Interface mutations in an antibody Fv against a bacterial DUF4188 protein

The binder, an antibody Fv, covers a largely hydrophobic surface of a bacterial DUF4188 domain-containing protein. A helical stretch presents tryptophan and leucine side chains alongside an arginine and a serine, while neighbouring loops and strands add aromatic and aliphatic residues. All structures and changes in binding described here are computational predictions, with no measurement to confirm them.

Target sequence: MVQIGRFTAKHDGPLVVFLIGMRVNNWLRWREWLPVASAMGPMLSYLHQHPETGFLGANGPFFSPNFREIVTVQYWRSAEDLERFARQDPHLHPEAWRRFFRQSFKGGAVGIWHETYRAEAGAFESVYDNMPPYGLARATKAVPVRGKLESMRGRLSGSLGDSPRESAGPGP

Starting design: VH: QVQLVQSGAEVKKPGASVKVSCKAFGYTFDHHFYHWVRQAPGQGLEWVGWILPSIGWINYAQKFQGRVTMTRDTSISTAYMELSRLRSDDTAVYYCARLNLDYWALDIWGQGTMVTVSS VL: DIQMTQSPSSVSASVGDRVTIACRASESIDNLLNWYQQRPGKAPQLLIYAHSNLHSGVPSRFSGSGSGTDFTLTINSLQPEDFATYYCQQAKFPRLTFGGGTKLEIK

A model of the two together, with the target as the first chain:
Amino acid sequence: MVQIGRFTAKHDGPLVVFLIGMRVNNWLRWREWLPVASAMGPMLSYLHQHPETGFLGANGPFFSPNFREIVTVQYWRSAEDLERFARQDPHLHPEAWRRFFRQSFKGGAVGIWHETYRAEAGAFESVYDNMPPYGLARATKAVPVRGKLESMRGRLSGSLGDSPRESAGPGP
Amino acid sequence: QVQLVQSGAEVKKPGASVKVSCKAFGYTFDHHFYHWVRQAPGQGLEWVGWILPSIGWINYAQKFQGRVTMTRDTSISTAYMELSRLRSDDTAVYYCARLNLDYWALDIWGQGTMVTVSS
Amino acid sequence: DIQMTQSPSSVSASVGDRVTIACRASESIDNLLNWYQQRPGKAPQLLIYAHSNLHSGVPSRFSGSGSGTDFTLTINSLQPEDFATYYCQQAKFPRLTFGGGTKLEIK
């Protein structure tokens, strides 16, 4: 449901943005690319059911204008969590997919890729205007754009958290 | 028996929407492209688009971009086509068809759904 | 999109005749051309796939030929049940295009 007005994501601490995609290079060789494409749905379903992995949420899938490419955007708690997941479950990560779907990749009819970006606390921000729950705000927590959150600087600082070390209040 | 069974005829007014269903029987639904093809009275076949149910991958003919939505429910082996902002020239029989991946051809067709748009 | 030009748009013929229907693509589609038969009031049915392969149950009097941009459907010894409309269709993914159709009528 579209939420009228502006909101942003509230997430304390660091964040990982993980882009994962595939490309169909030869449509007629469907035995090679279809298993890979079909693995994307179960991967996302598993991750949504298992937040203990460190998975926060996803956006997409998005399809390219030439209809050959599928891309998803994933949000993770840490790169360590993402790497652990990729090493331990061969049907759920594109690097493991190269080994798991080895026969699919031998002929080049399908390609895969990923890009991983680590953001420290204080190094990310978002704004959504008249959007449904979306992106990082859907993966974490949506809060109204109010007060200090009205500026980019304020939104960036929001990921630093409300820890007791954030301010040294007056002692007795 | 392998077949596609479509929902019944619809009569709609201009500006309304219609949603046509296409249920698969006798085979695994998820691993085939489902195409929608329409035919206005006395006219030829016009491709509307396709869906791959396993991931919801879609492709629409440019003429229908922004007005058509193709979806599916894999739990009941059913594909859907919804056409919005209907006009009188959308009056047609709407077919769903399975793309057979070995033939790269539409080998199984539904019986068709007549959609009539009139004031 | 690849445009498919089908000719003739209609043809009158008698039982036992030989009929040839032409289909031309606006660019090469390799061998990815299919033919469909549509009887009045019925859904289309696959007749020929990959330009020359008969679909299961299709009588041997039907044949397809051609390559590249120019394709033909031939019906030898026309039978009463063959009076229908015939469509060619290119399958060069991701978008499909049909020819305008050829109506085959009894003389």
């Amino acid at each position: 449901m579209v939420q009228i007005g502006r909101f942003t994501a509230k997430h304390d601490g660091p964040l990982v943005v993980f882009l994962i995609g595939m490309r169909v290079n030869n449509w007629l060789r469907w035995r090679e690319w279809l298993p890979v494409a079909s693995a994307m749905g179960p991967m996302l379903s598993y991750l949504h059911q298992h937040p203990e992995t460190g998975f926060l949420g996803a956006n997409g899938p998005f399809f390219s204008p030439n209809f050959r490419e599928i891309v998803t955007v994933q949000y993770w708690r840490s790169a360590e969590d993402l790497e652990r997941f990729a090493r331990q479950d061969p049907h759920l990560h594109p690097e493991a997919w190269r080994r798991f779907f080895r026969q699919s990749f031998k002929g080049g009819a399908v390609g895969i890729w990923h890009e991983t970006y680590r953001a420290e606390a204080g190094a990310f921000e978002s704004v959504y205007d008249n959007m449904p729950p979306y992106g990082l705000a859907r993966a974490t927590k949506a809060v109204p754009v109010r007060g200090k959150l009205e500026s980019m600087r304020g939104r960036l600082s929001g990921s630093l958290g409300d820890s007791p070390r954030e301010s040294a209040g007056p002692g007795p | 028996q392998v077949q596609l069974v479509q929902s019944g005829a619809e009569v709609k007014k201009p500006g309304a929407s219609v949603k046509v269903s296409c249920k698969a029987f006798g085979y695994t639904f998820d691993h085939h492209f489902y195409h929608w093809v329409r035919q206005a009275p006395g006219q030829g076949l016009e491709w509307v688009g396709w869906i791959l149910p396993s991931i919801g991958w879609i492709n629409y003919a440019q003429k229908f971009q922004g007005r058509v939505t193709m979806t599916r429910d894999t739990s009941i082996s059913t594909a859907y086509m919804e056409l919005s902002r209907l006009r009188s020239d959308d009056t047609a029989v709407y077919y769903c068809a399975r793309l057979n991946l070995d033939y790269w051809a539409l080998d199984i067709w539904g019986q068709g759904t007549m959609v009539t748009v009139s004031s | 999109d690849i445009q498919m030009t089908q000719s003739p748009s209609s043809v009158s013929a008698s039982v036992g005749d030989r009929v040839t229907i032409a289909c031309r693509a606006s660019e090469s589609i390799d061998n990815l051309l299919n033919w469909y038969q549509q009887r009045p009031g019925k859904a289309p049915q696959l007749l020929i796939y990959a330009h020359s392969n008969l679909h299961s149950g299709v009588p041997s009097r039907f044949s397809g030929s051609g390559s590249g941009t120019d394709f033909t459907l031939t019906i030898n010894s026309l039978q009463p049940e063959d009076f229908a409309t015939y469509y060619c269709q290119q399958a060069k993914f991701p978008r499909l295009t049909f020819g305008g159709g050829t109506k085959l009528e009894i003389k």

Binder residues are labelled VH or VL and numbered sequentially along each chain; residues without a chain label belong to the target. At the start, VH Ile55 and VH Trp57 in CDR-H2 cover a patch that includes Val24, Phe63, Phe67 and Ile70. CDR-H3 meets Trp27, Leu28, Trp30 and Arg31, and the VL loops reach Trp27, Leu28 and Phe67. This design is initially the current lead.

In the predictions, VH Leu101 to Val with VH Trp104 to Asn appears to compromise binding severely. In the lead, VH Leu101 rests against Trp30 and makes a backbone hydrogen bond to it, while VH Trp104 covers Trp27 and Leu28. The mutant cannot be placed reliably on the target. Lost hydrophobic surface in CDR-H3 is a plausible cause, but the two effects cannot be separated.

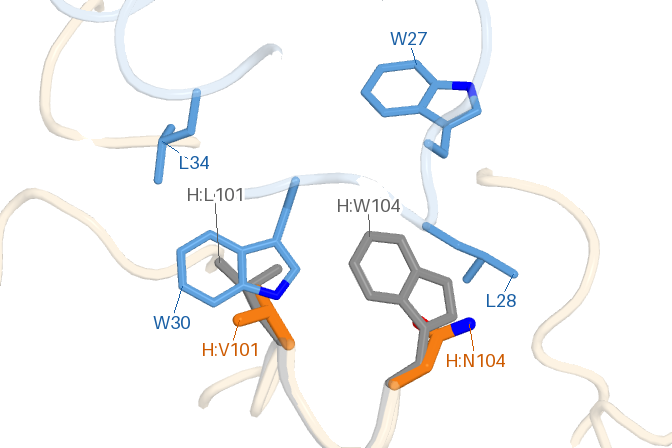
VH Leu101 to Val and VH Trp104 to Asn are overlaid on the earlier pose, with old side chains gray, new ones orange, and target Trp27, Leu28, Trp30 and Leu34 blue. Only one of the repeated predictions is pictured each time, with dashes for its possible hydrogen bonds; a bond that most other predictions lack is treated as absent in the text.

The predicted affinity of the VH Asp102 to Glu mutant is about the same as that of the current lead. Both carboxylates form a salt bridge from CDR-H3 to Arg31, so the longer side chain seems to add little in this setting.

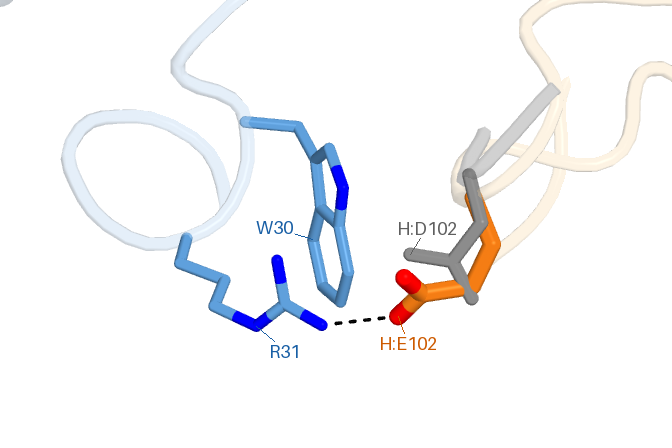
VH Asp102 to Glu is shown with Trp30 and Arg31.

Combining VH Ser54 to Arg, VH Leu101 to Ile and VL Leu32 to Phe sharply reduces predicted affinity. The original residues hydrogen-bond to Ser38, contact Trp30 and touch Leu28, respectively. No dependable complex emerges for the mutant, so crowding by the larger or differently branched side chains is only a possibility.

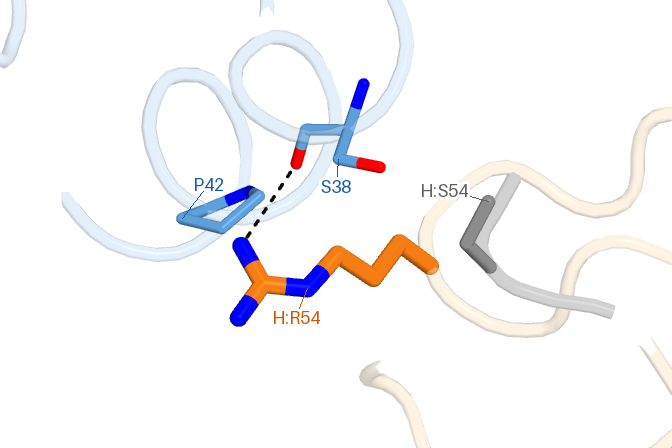
VH Ser54 to Arg is shown with Ser38 and Pro42.

The binder is changed by VH Leu101 to Trp and VL Phe93 to Met, and a large impairment of modelled binding follows. The mutations put a bulky ring beside Trp30 and remove the CDR-L3 ring that lies against Trp27. The resulting binding geometry is uncertain, and either mutation could be responsible.

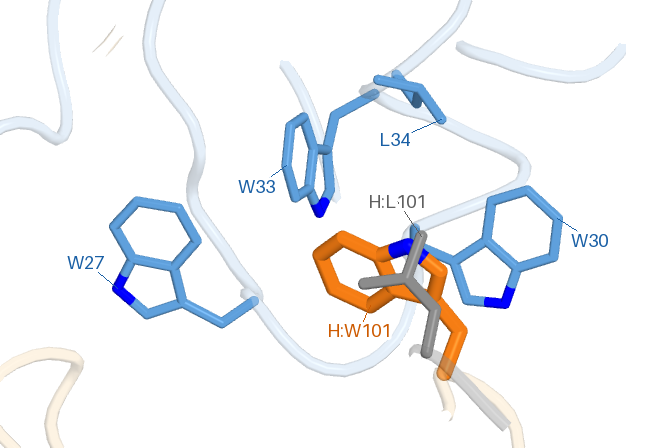
VH Leu101 to Trp is shown with Trp27, Trp30, Trp33 and Leu34.

By computation, VH Ser54 to Ala with VH Asp102 to Thr and VL Leu32 to Val appears to weaken binding greatly. These mutations remove the hydroxyl that bonds to Ser38, remove the charge that pairs with Arg31 and shorten the side chain touching Leu28. The losses may add up, although there is no trustworthy structure to show it.

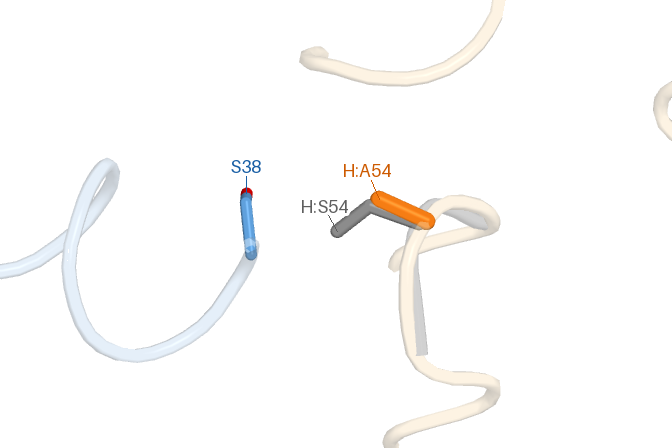
VH Ser54 to Ala is overlaid on the earlier pose beside Ser38.

With VH His31 to Phe and VH Leu52 to Phe, predicted affinity is higher than that of the current lead. VH His31 in CDR-H1 only grazes Leu34 and Ser38, whereas phenylalanine lies against Ser38 and Pro42. In CDR-H2, VH Phe52 keeps the Leu34 contact and adds Ser38. Elsewhere, VL Lys92 replaces VL Leu32 against Leu28, and VH Leu101 loses its packing against Trp30. Fuller coverage of the helical surface may explain the gain, and both mutations are carried forward.

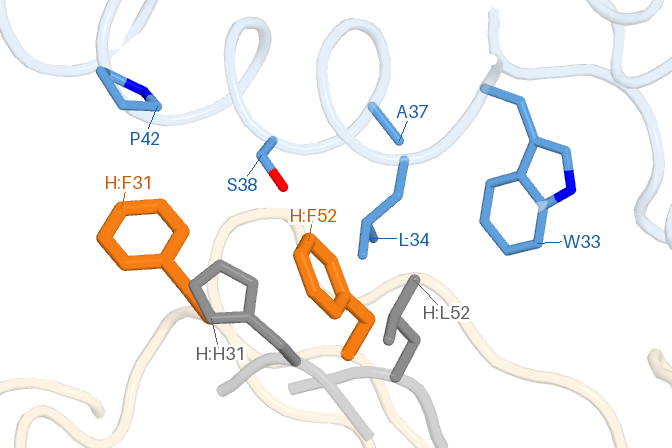
VH His31 to Phe and VH Leu52 to Phe are shown with Trp33, Leu34, Ala37, Ser38 and Pro42.

The VH Ser54 to Thr mutation greatly reduces predicted affinity. In the current lead, this CDR-H2 serine only brushes Ser38, Gly41 and Pro42, and the mutant has no reliable placement. Such light contacts do not explain the loss, though a branched side chain may fit the loop poorly.

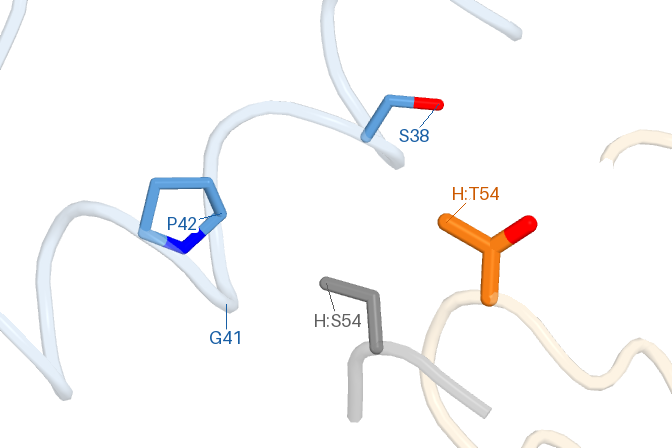
VH Ser54 to Thr is shown with Ser38, Gly41 and Pro42.

Introducing VH Gly56 to Asp and VL Leu32 to Lys brings a severe impairment of computed binding. The glycine lies at the edge of Phe63, and the CDR-L1 leucine now rests on Trp30. Charges beside these aromatic residues are probably costly to desolvate, but the mutant complex is too uncertain to confirm this.

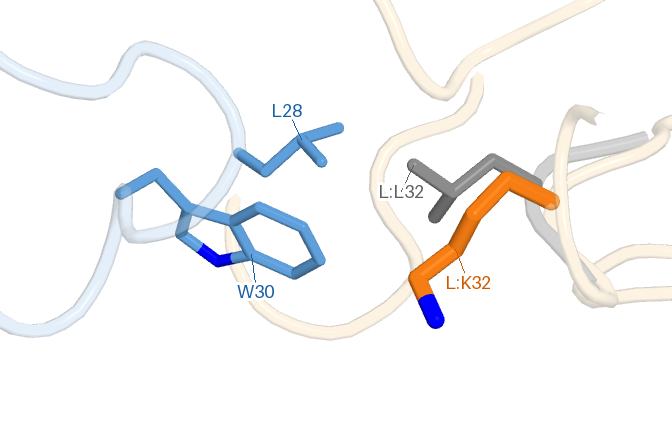
VL Leu32 to Lys is overlaid on the earlier pose beside Leu28 and Trp30.

In the model, VH Leu101 to Gly appears to compromise binding heavily. The leucine contacts Leu34 in the current lead, and no convincing complex is found without it. Glycine probably both removes useful hydrophobic contact and loosens CDR-H3.

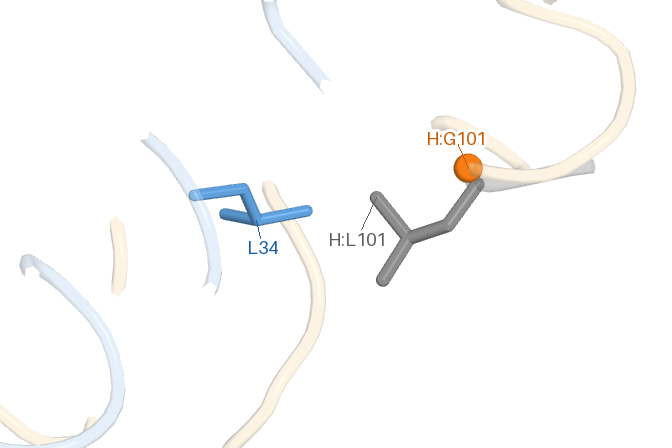
VH Leu101 to Gly is overlaid on the earlier pose beside Leu34.

When VH Asp102 to Glu is made in the current lead, predicted affinity is higher. Here the aspartate scarcely reaches Arg31, whereas glutamate forms the salt bridge and also lies against Trp30. Other contacts shift: VH Phe52 gains Ala37, VH Ile55 gains Pro61 and VH Ile58 moves from Phe67 to Phe63, while VH Phe33 loses Leu34 and VH Trp57 loses Trp33. The extra methylene, neutral earlier, seems to matter once aspartate falls short. The mutation is kept.

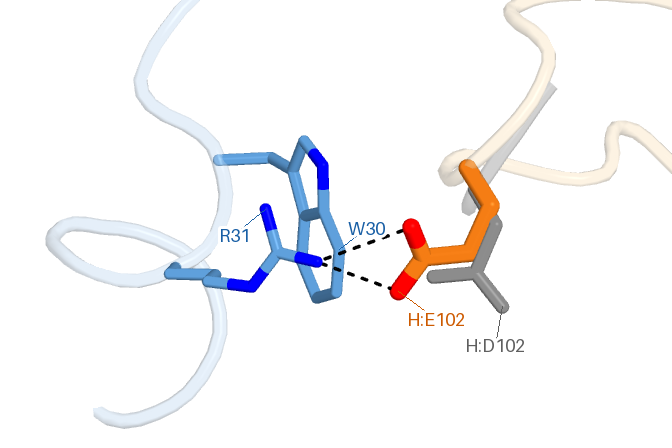
VH Asp102 to Glu is shown with Trp30 and Arg31, with the earlier binder overlaid on the new pose.

Together, VH Asn59 to Phe, VH Leu101 to Phe and VH Glu102 to Tyr strongly reduce predicted affinity. In the lead, the asparagine touches Phe67, the leucine contacts Trp30 and Leu34, and the glutamate pairs with Arg31. Losing that charge while adding three rings may be the problem, but the mutant yields no reliable structure.

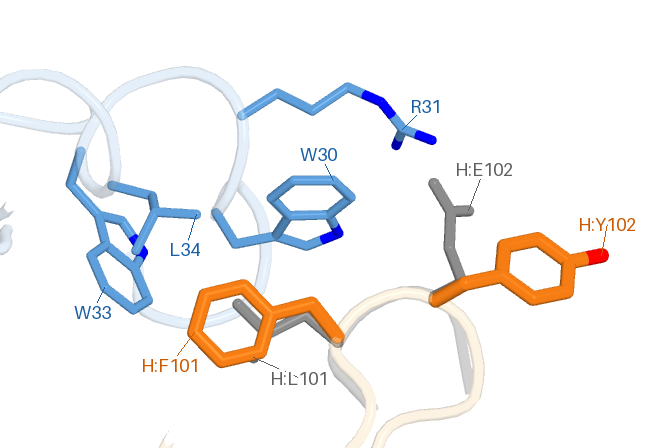
VH Leu101 to Phe and VH Glu102 to Tyr are overlaid on the earlier pose beside Trp30, Arg31, Trp33 and Leu34.

The binder is changed by VH Phe31 to Asp, and modelled binding is greatly impaired. Aspartate hydrogen-bonds to Ser38 but gives up the ring's packing against Ser38 and Pro42. VH Phe52 also loses Ser38, and VH Ile55 loses Pro61. In this background, the new bond apparently cannot repay the lost packing.

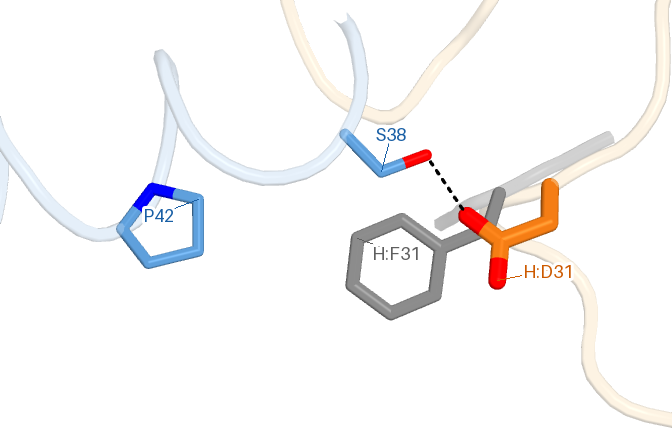
VH Phe31 to Asp is shown with Ser38 and Pro42.

In the predictions, VH Phe31 to Asp with VH Trp104 to Phe and VL Phe93 to Pro appears to boost binding. The aspartate again bonds to Ser38, this time without the losses at VH Phe52 and VH Ile55. VH Phe104 keeps Leu28 and Trp30 but releases Trp27, while VL Pro93 retains Trp27 and adds Leu28. Since the aspartate alone is unfavorable, one or both companions evidently offset it, perhaps because smaller rings fit better around the target loop. All three mutations enter the current lead.

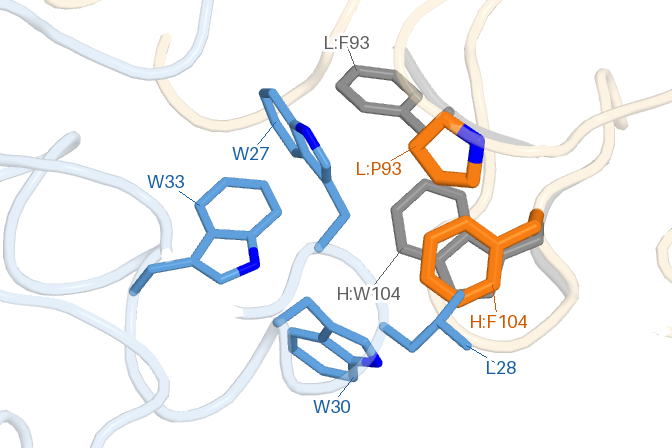
VH Trp104 to Phe and VL Phe93 to Pro are shown with Trp27, Leu28, Trp30 and Trp33.

The mutant carrying VH Asp31 to Ser and VH Leu101 to Phe has roughly the same expected affinity as the current lead. Serine preserves the hydrogen bond to Ser38. Phenylalanine keeps the leucine's contacts and adds Trp33, but VH Glu102 loses Trp30, so the changes may cancel. A ring can thus be accommodated at VH position 101 in this setting. The lead is unchanged.

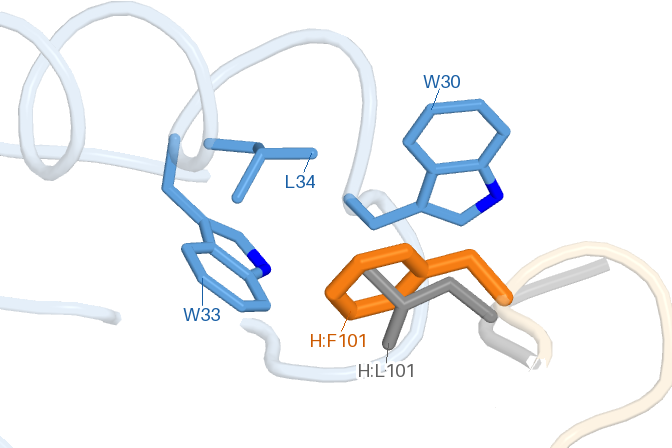
VH Leu101 to Phe is shown with Trp30, Trp33 and Leu34.

Pairing VH Ser54 to Ile with VH Asn59 to Asp sharply reduces predicted affinity. Isoleucine trades the serine's hydrogen bond to the Ser38 backbone for packing against Ser38 and Pro42, and VH Asp31 loses its own bond to Ser38. VH Asp59 still touches Phe67 but sets a charge against the ring. Either the lost bonds or that charge could account for the drop.

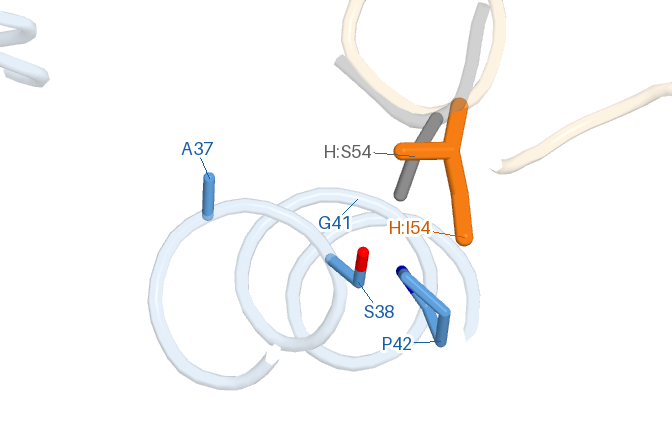
VH Ser54 to Ile is shown with Ala37, Ser38, Gly41 and Pro42.

The best design overall is predicted to bind far better than the starting design. Its net mutations are VH His31 to Asp, VH Leu52 to Phe, VH Asp102 to Glu, VH Trp104 to Phe and VL Phe93 to Pro, and its interface is modelled with confidence.

Final design: VH: QVQLVQSGAEVKKPGASVKVSCKAFGYTFDDHFYHWVRQAPGQGLEWVGWIFPSIGWINYAQKFQGRVTMTRDTSISTAYMELSRLRSDDTAVYYCARLNLEYFALDIWGQGTMVTVSS VL: DIQMTQSPSSVSASVGDRVTIACRASESIDNLLNWYQQRPGKAPQLLIYAHSNLHSGVPSRFSGSGSGTDFTLTINSLQPEDFATYYCQQAKPPRLTFGGGTKLEIK

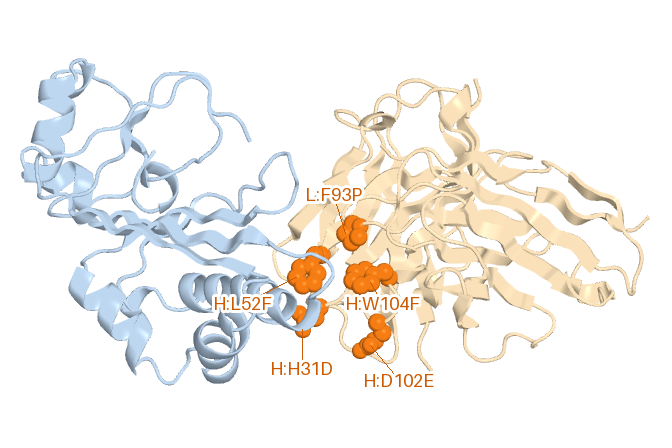
The final complex is shown with the target pale blue, the binder pale orange and side chains that differ from the start as orange spheres.

Against this target, the predictions favor broad hydrophobic coverage with a few well-placed polar groups. VH Phe33 and VH Phe52 cover the helical face at Trp33, Leu34 and Ala37. VH Ile55, VH Trp57 and VH Ile58 occupy the patch around Phe63 and Ile70, although no mutant tests them. VH position 101 suits a sizeable hydrophobic residue, leucine or phenylalanine, against Trp30 and Leu34. Around Trp27 and Leu28, the compact rings of VH Phe104 and VL Pro93 are favored in combination, supported by VL Leu32 and VL Pro94.

The favored polar groups are a carboxylate at VH position 102 long enough to reach Arg31, and serine at VH position 54 beside Ser38. VH position 31 can either pack against Ser38 or hydrogen-bond to it, depending on the rest of the interface. The predictions argue against glycine at VH position 101 and against replacing VH Ser54, though only threonine is tested alone there. Less certainly, they disfavor new charges beside the aromatic residues at VH positions 56 and 59 and VL position 32. A mutation that is neutral or harmful in one background can still belong to a better predicted binder in another.